# An antibody Fv against a bacterial DUF1573 domain-containing protein

A strand methionine, flanked by leucine and phenylalanine, marked the site where the starting Fv met this bacterial DUF1573 domain-containing protein. All structures and outcomes below came from a structural model and are plausible but untested predictions.

Target: MTQFSQAVVAWGNPDFKAAVKCDIEQLSVNELPLQQGLRNGSVALDDDIQAMILNVQESDTSIRVKAGIFYKSIIAGCSCADDPTPVDEVDEHCEVQININKASGEATITLLQD

Starting Fv: VH: EVQLVESGGGLVQPGGSLRLSCAASGFDIDDNLIHWVRQAPGKGLEWLGEIADRFDYRDYADSVKGRFTISADTSKNTAYLQMNSLRAEDTAVYYCARETQKPPYGTLDYWGQGTLVTVSS VL: DIQMTQSPSSLSASVGDRVTITCRASQDIGLGLAWYQQKPGKAPKLLIYSASTLASGVPSRFSGSGSGTDFTLTISSLQPEDFATYYCQQSNSDTWTFGQGTKVEIK

The predicted pose of the binder on its target:
């Protein structure tokens, strides 16, 4: 379970969007569905993730966040070490929904496909 | 310098259509949320909707859902409000505004000057 | 939707007066409240965000307070350029709502 502890502490505070943005930007391909969200490349990278908070909705027990994710990918080429072609990064973006439990800070992250 | 400029307002008959433009400069609309807000003469502010075009994200107020459509053309750095099936109660000054992606979140830090739409027979 | 109710709807005051405007939310919005100033024929201008933080370039005679459901905008010594309509706004839900406005008029 992915932890959004800073976001939960910031709930009800104008810093909430900053906190949830920070939490998203520290996540890896193991926690964000970046590989599933690829449009251009074949291997997702997680070393330069930027989040844009699109929408926030509260319920009694949870916070639902829609976010746009800007990230990079590469087009994986030949697996051999002799490939002379430089590995160029390609821009990617996807939309996710994050459901954060207000009590525990645990969250589920779902790729949105539209 | 950040600027937003609305255009396209005018007089239109009930049932008619009109498209408003919101030209942005000093920032990229693809990296920001753009909102539309209107103000009927002598009345308060009413939020209409928002767009984040890079993520194909749009949301609308219930009062205009189904009649109004927000779109963007990133090559012109311009957002649009397409208004269909116009009614007399749609008469207002229409503003576009930017929601910052830095603190203070949840606020409209830059507004256009507004464009007047009059719906009258 | 969260309803935002401002009080009073209008007031008359003299230069130098202390003016207080209130805004009540129909449910708890924490500190997620902004105040805007609008002069006739002009777009609204952000004054205060996060209930109490002044936006850049806003004079120190403006102040905001409150949290949860009850919020206050105060002008400590009214100036001629402060005659305007003031709006509160919440953004803690999936739709944004403004208060109905408070018109501050010269007496």
């Amino acid at each position: 379970m992915t932890q959004f502890s800073q976001a939960v502490v910031a709930w009800g505070n104008p810093d909430f969007k900053a906190a949830v943005k920070c939490d998203i930007e520290q996540l890896s391909v193991n926690e964000l569905p970046l590989q599933q969200g690829l449009r251009n490349g074949s291997v997702a990278l997680d070393d330069d993730i930027q989040a844009m908070i699109l929408n926030v909705q509260e319920s009694d027990t949870s916070i639902r966040v829609k976010a746009g994710i800007f990230y990079k990918s590469i087009i994986a080429g030949c697996s051999c070490a002799d490939d002379p072609t430089p590995v160029d990064e390609v821009d990617e973006h996807c939309e996710v929904q994050i459901n954060i439990n207000k009590a525990s800070g645990e969250a589920t992250i779902t790729l949105l496909q539209d | 310098e950040v600027q937003l400029v609305e255009s396209g307002g005018g007089l239109v008959q009930p049932g008619g259509s009109l498209r408003l433009s919101c030209a942005a400069s000093g920032f990229d609309i693809d990296d920001n949320l753009i909102h539309w807000v209107r103000q009927a003469p002598g009345k308060g502010l009413e939020w209409l909707g928002e767009i984040a075009d890079r993520f194909d994200y749009r949301d609308y107020a219930d009062s205009v859902k189904g009649r109004f459509t927000i779109s963007a053309d990133t090559s012109k750095n311009t957002a649009y409000l397409q208004m269909n099936s116009l009614r007399a109660e749609d008469t207002a000054v229409y503003y576009c505004a930017r929601e910052t992606q830095k603190p203070p979140y949840g606020t409209l830090d830059y507004w256009g000057q507004g464009t007047l739409v009059t719906v009258s027979s | 939707d969260i309803q935002m109710t401002q009080s009073p709807s209008s007031l008359s005051a003299s230069v130098g007066d202390r003016v207080t405007i209130t805004c009540r939310a129909s449910q708890d919005i924490g500190l997620g409240l902004a105040w805007y100033q609008q002069k006739p024929g002009k777009a609204p201008k952000l004054l205060i965000y996060s209930a109490s933080t002044l936006a850049s370039g806003v004079p120190s005679r403006f102040s905001g307070s409150g949290s949860g459901t009850d919020f206050t905008l105060t002008i400590s010594s009214l100036q001629p350029e402060d005659f305007a309509t003031y709006y509160c706004q919440q953004s803690n839900s999936d739709t944004w709502t403004f208060g109905q406005g408070t018109k501050v008029e010269i007496k």

Numbering is sequential along each chain, not by an antibody scheme. Binder residues are marked VH or VL, and unmarked residues are the target's. Initially, that methionine, Met52, lay against VH Leu33, VH Phe55 and VH Gln101, while VH Glu99 formed a salt bridge with Lys17 on a helix. Each round was built on, and compared with, the best design so far, called the reference.

## CDR-H2 and the target strands

Round 1 made the swap VH Tyr57His. The tyrosine had packed against Leu54 and Asn55 and hydrogen-bonded to the latter. The model suggested much higher affinity, and the variant became the reference. Histidine kept only the Leu54 contact, but the Fv shifted, bringing VL Asn92 against Gln57 and VL Leu31 against Gly12. The gain probably came from this repositioning more than from the smaller ring's own contacts.

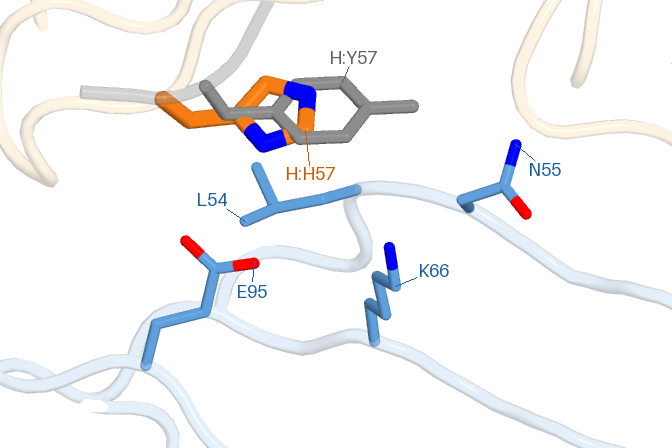
VH Tyr57His near Leu54, Asn55, Lys66 and Glu95, with the old side chain gray, the new one orange and target residues blue. Dashes in these pictures mark polar contacts in a single prediction; some don't hold up in repeat predictions, and the text doesn't count them.

## CDR-H3 and the light-chain loops

Round 2 introduced VH Tyr105Leu in CDR-H3, where tyrosine had rested on Pro14 and Lys17. The verdict was likely better binding, and the swap was carried forward. Leucine packed against Trp11 and Val56, a hydrophobic pair that plausibly suited a branched, nonpolar side chain. Hydrogen bonds also appeared elsewhere, including VH Arg54 to Gln50 and a backbone bond between VL Leu31 and Glu58.

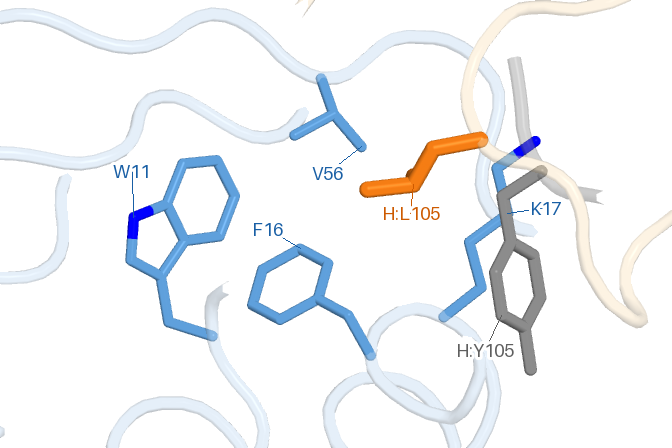
VH Tyr105Leu with Trp11, Phe16, Lys17 and Val56, the old binder superimposed on the new pose.

In round 3, VH Lys102Ala replaced a lysine that formed a salt bridge with Asp15. Predicted binding came out about equal to that of the reference, which was retained. Alanine merely grazed Pro14. The ion pair apparently contributed little, as is common where water competes for the charges.

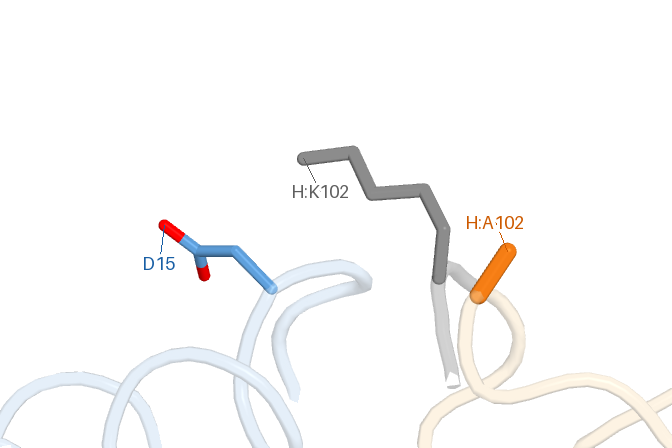
VH Lys102Ala beside Asp15.

Round 4 combined VH Gly106Ala with VL Ser93Thr. The glycine had brushed Lys17, and the CDR-L3 serine shared a backbone hydrogen bond with Asn55. Carrying both, the binder formed a weaker modelled interaction and was set aside. The new residues kept those contacts, but VH Gln101 lost its hold on Ile53, and the bond between VL Leu31 and Glu58 disappeared. Either added methyl group could have nudged the loops, so neither could be blamed alone.

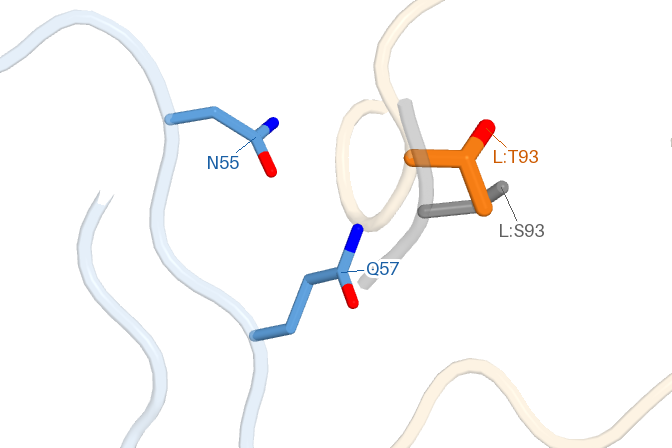
VL Ser93Thr with Asn55 and Gln57.

Round 5 tested VL Leu31Ser in CDR-L1, at the residue linked to Glu58 by a backbone hydrogen bond. The variant behaved in the model as a poorer binder and was dropped. Serine lost the bond and only skimmed Glu58, suggesting that the leucine side chain had helped position the loop.

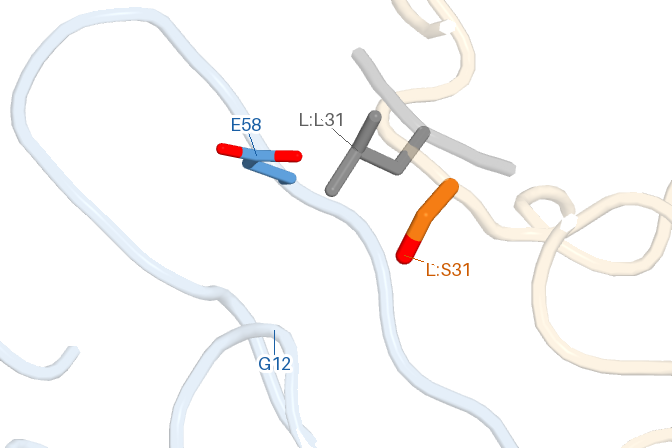
VL Leu31Ser with Gly12 and Glu58.

## The heavy-chain loops

Round 6 examined VH His57Trp. The histidine by now hydrogen-bonded to Glu95 as well as packing against Leu54. The model suggested far lower affinity, and histidine stayed. Tryptophan lay on Leu54 and Asn55 without the Glu95 bond, and the Fv shifted, recovering some starting contacts. VH Asp56 lost its salt bridge with Arg39, and VH Arg54 its bond to Gln50. The fused rings were probably too large for the reference arrangement.

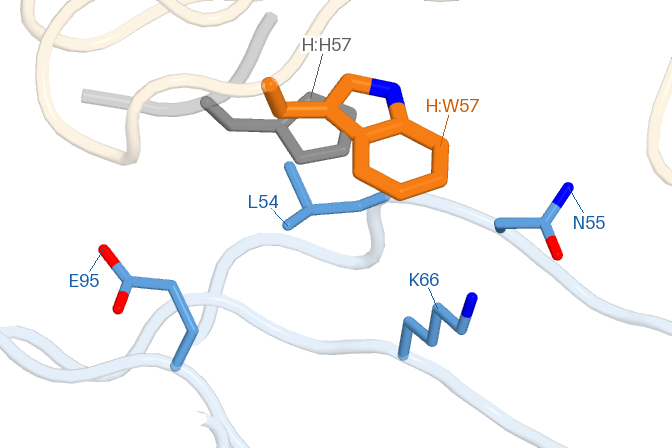
VH His57Trp among Leu54, Asn55, Lys66 and Glu95.

Round 7 paired VH Asp31Glu in CDR-H1 with VH Pro103Phe in CDR-H3. The old residues had made only glancing contact with Met52 and Pro14, respectively. The result was likely better binding, and both entered the reference. Glutamate remained marginal to Met52, and phenylalanine just reached Pro14 and Lys17, while VH Phe55 added packing against Ala51. These contacts neither explained the gain well nor assigned it to one swap.

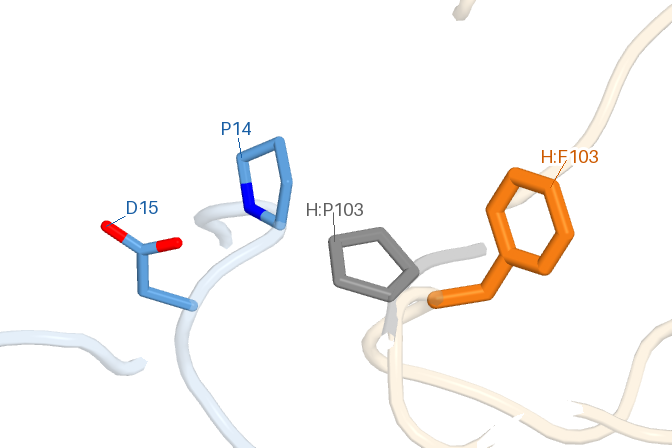
VH Pro103Phe near Pro14 and Asp15.

In round 8, VH Phe103Tyr added a hydroxyl to the ring that skirted Pro14 and Lys17. Computed binding came out level with the reference, so phenylalanine remained. The tyrosine residue made a backbone hydrogen bond with Lys17, but the position seemed indifferent between these rings.

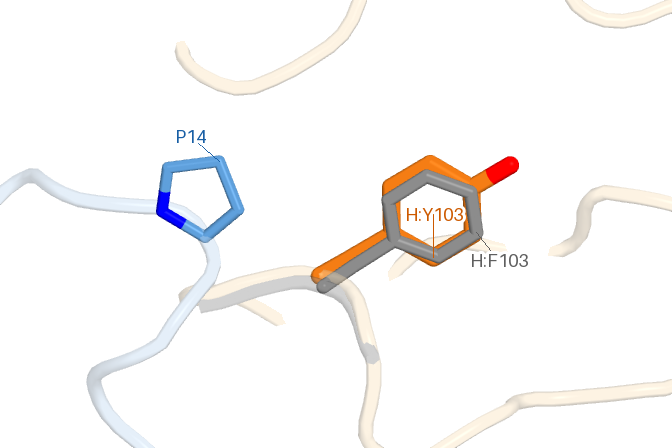
VH Phe103Tyr beside Pro14.

Round 9 joined VH Glu31Arg to VH Phe55Tyr. The glutamate had grazed Met52, while the phenylalanine covered Ala51, Met52, Gly68, Ile69 and Phe70. With both swaps, the modelled interaction matched the reference, and neither was adopted. Each new residue reproduced its predecessor's contacts. The charge reversal and the hydroxyl both appeared tolerated, although opposing effects could have cancelled.

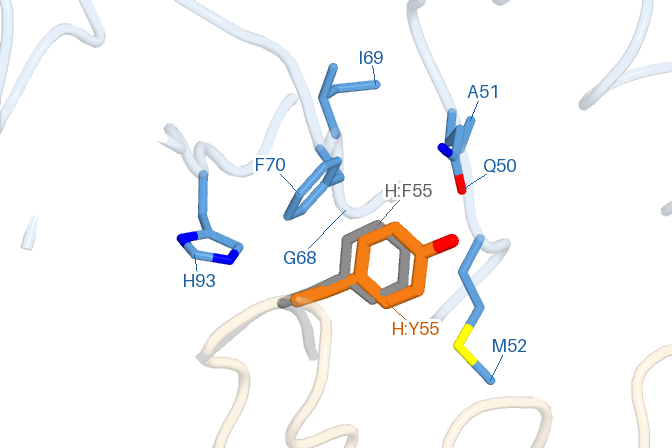
VH Phe55Tyr over Gln50, Ala51, Met52, Gly68, Ile69, Phe70 and His93.

Round 10 applied VH Arg54Lys to the CDR-H2 arginine that hydrogen-bonded to Gln50. The variant behaved as an equivalent binder in the model, and arginine was kept. Lysine preserved the bond and also leaned on Phe70, so another flexible donor apparently sufficed.

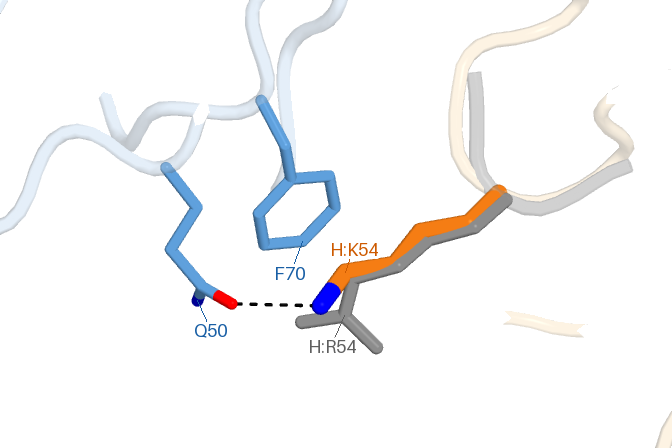
VH Arg54Lys with Gln50 and Phe70.

## CDR-L3 and the polar side of the strands

Round 11 made the swap VL Asp94Leu. The aspartate had formed a hydrogen bond with Gln57 and a salt bridge with Lys66. The model suggested much lower affinity, and the swap was discarded. Leucine packed against Asn55 but could replace neither polar interaction. VH Leu33 also left Met52, and VH Gln101 left Ile53, so the carboxylate may have steadied the wider interface.

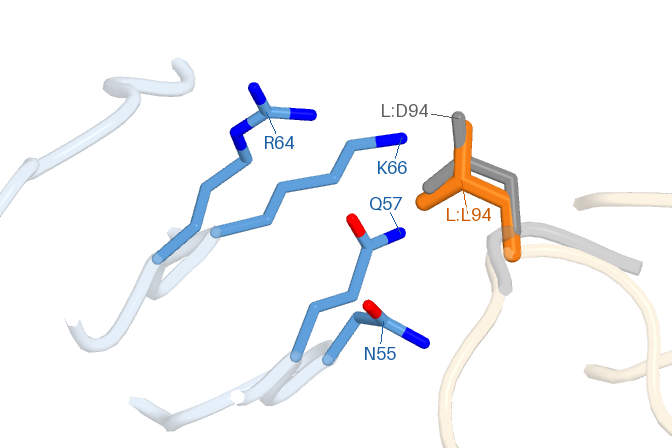
VL Asp94Leu among Asn55, Gln57, Arg64 and Lys66.

## CDR-H1 and CDR-H2 around Met52

In round 12, VH Glu31Asp restored the starting residue where glutamate had brushed Met52. The verdict was likely no change in binding, and glutamate stayed. Aspartate made the same faint contact. This pointed to VH Pro103Phe as the source of the round 7 gain, perhaps through altered loop geometry once proline was removed.

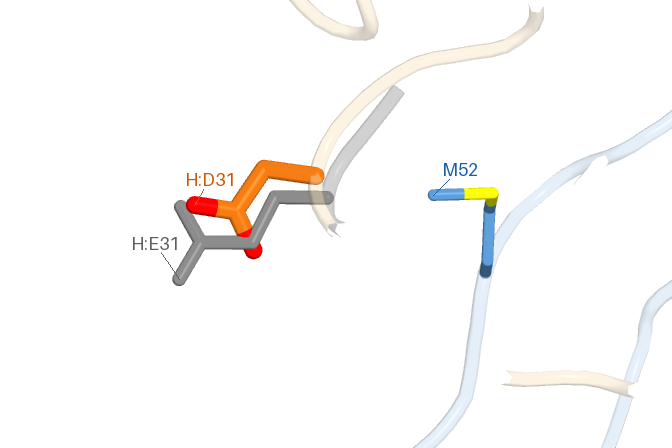
VH Glu31Asp beside Met52.

Round 13 tested VH Arg54Gln, again at the hydrogen-bond partner of Gln50. Predicted binding came out about the same, leaving the reference unchanged. Glutamine kept that bond, though VH Pro104 lost its packing against Pro14. A polar partner for Gln50 seemed to be enough, with or without positive charge.

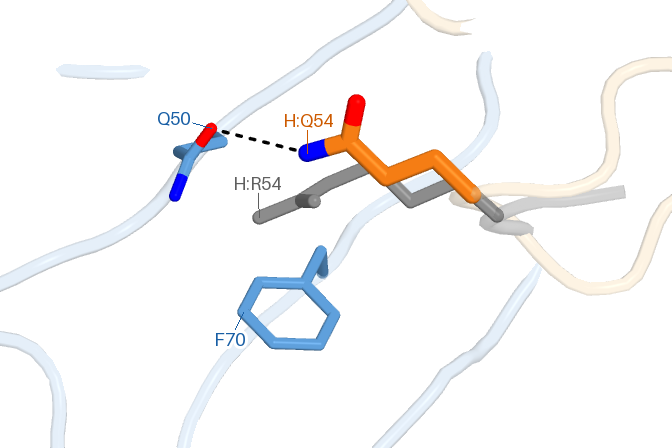
VH Arg54Gln with Gln50 and Phe70.

Round 14 introduced VH His57Tyr, replacing the ring that lay against Leu54 and Glu95 and hydrogen-bonded to Glu95. Carrying tyrosine, the binder formed a computed interaction on a par with the reference, which kept histidine. Tyrosine packed against Leu54, Lys66 and Glu95 without the hydrogen bond. The large advantage of histidine in round 1 therefore depended on context, and the later swaps may have held the Fv in place with either ring.

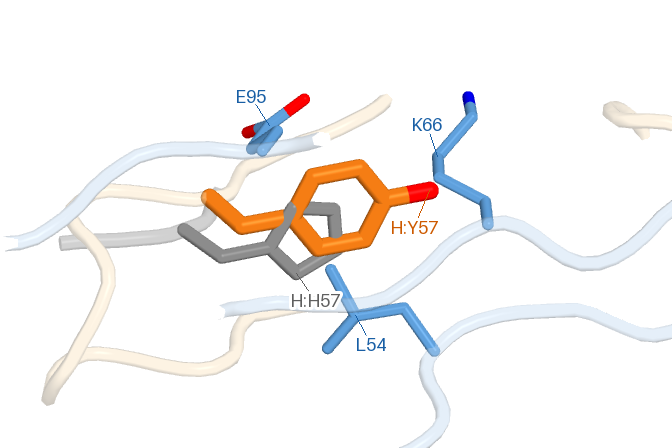
VH His57Tyr with Leu54, Lys66 and Glu95.

In round 15, VH Phe55Gly removed the ring spanning Ala51, Met52, Gly68, Ile69 and Phe70. The variant behaved in the model as the equal of the reference and was not adopted. The ring's packing vanished, while the glycine backbone and VH Asp56 hydrogen-bonded to His93. Those bonds may have compensated, but the contacts did not fully explain such tolerance.

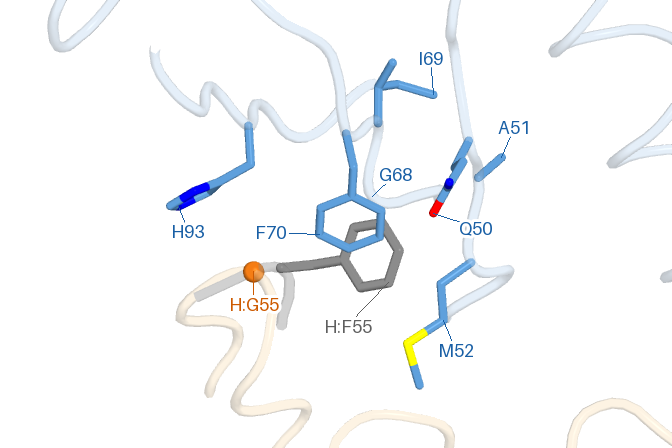
VH Phe55Gly with Gln50, Ala51, Met52, Gly68, Ile69, Phe70 and His93.

## The whole interface

The best design came from round 7 and carried VH Asp31Glu, Tyr57His, Pro103Phe and Tyr105Leu. It was predicted to bind far better than the starting Fv, with a confidently modelled interface.

Final Fv: VH: EVQLVESGGGLVQPGGSLRLSCAASGFDIDENLIHWVRQAPGKGLEWLGEIADRFDHRDYADSVKGRFTISADTSKNTAYLQMNSLRAEDTAVYYCARETQKFPLGTLDYWGQGTLVTVSS VL: DIQMTQSPSSLSASVGDRVTITCRASQDIGLGLAWYQQKPGKAPKLLIYSASTLASGVPSRFSGSGSGTDFTLTISSLQPEDFATYYCQQSNSDTWTFGQGTKVEIK

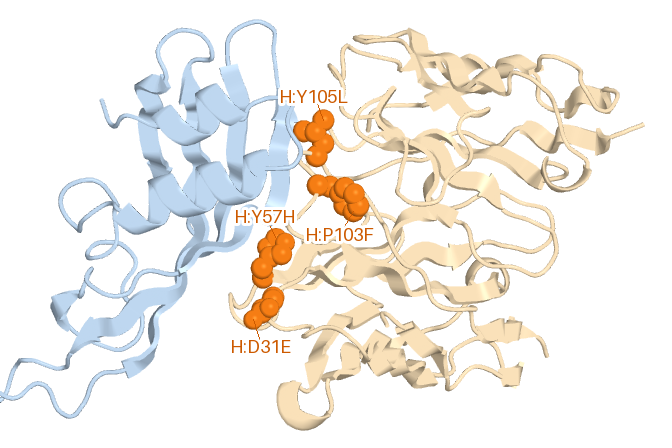
The final complex, with the target pale blue, the binder pale orange and side chains that differ from the start as orange spheres.

The predictions favored a binder that met the target's strands with both chains. They preferred aspartate at VL 94 for Gln57 and Lys66, and leucine at VL 31 beside Glu58. In the heavy chain, they favored leucine at VH 105 against Trp11 and Val56, phenylalanine or tyrosine at VH 103, and a single ring at VH 57 over Leu54 and Glu95, with histidine the safer choice.

VH Leu33 on Met52 and Leu54, VH Gln101 on Ile53, and the salt bridges from VH Asp56 to Arg39 and VH Glu99 to Lys17 completed the modelled core, although these residues were never varied. VH 31, 54, 55 and 102 accepted every replacement tried. The predictions argued against tryptophan at VH 57, serine at VL 31, the combination of VH Gly106Ala and VL Ser93Thr, and a hydrophobic side chain in place of the carboxylate at VL 94.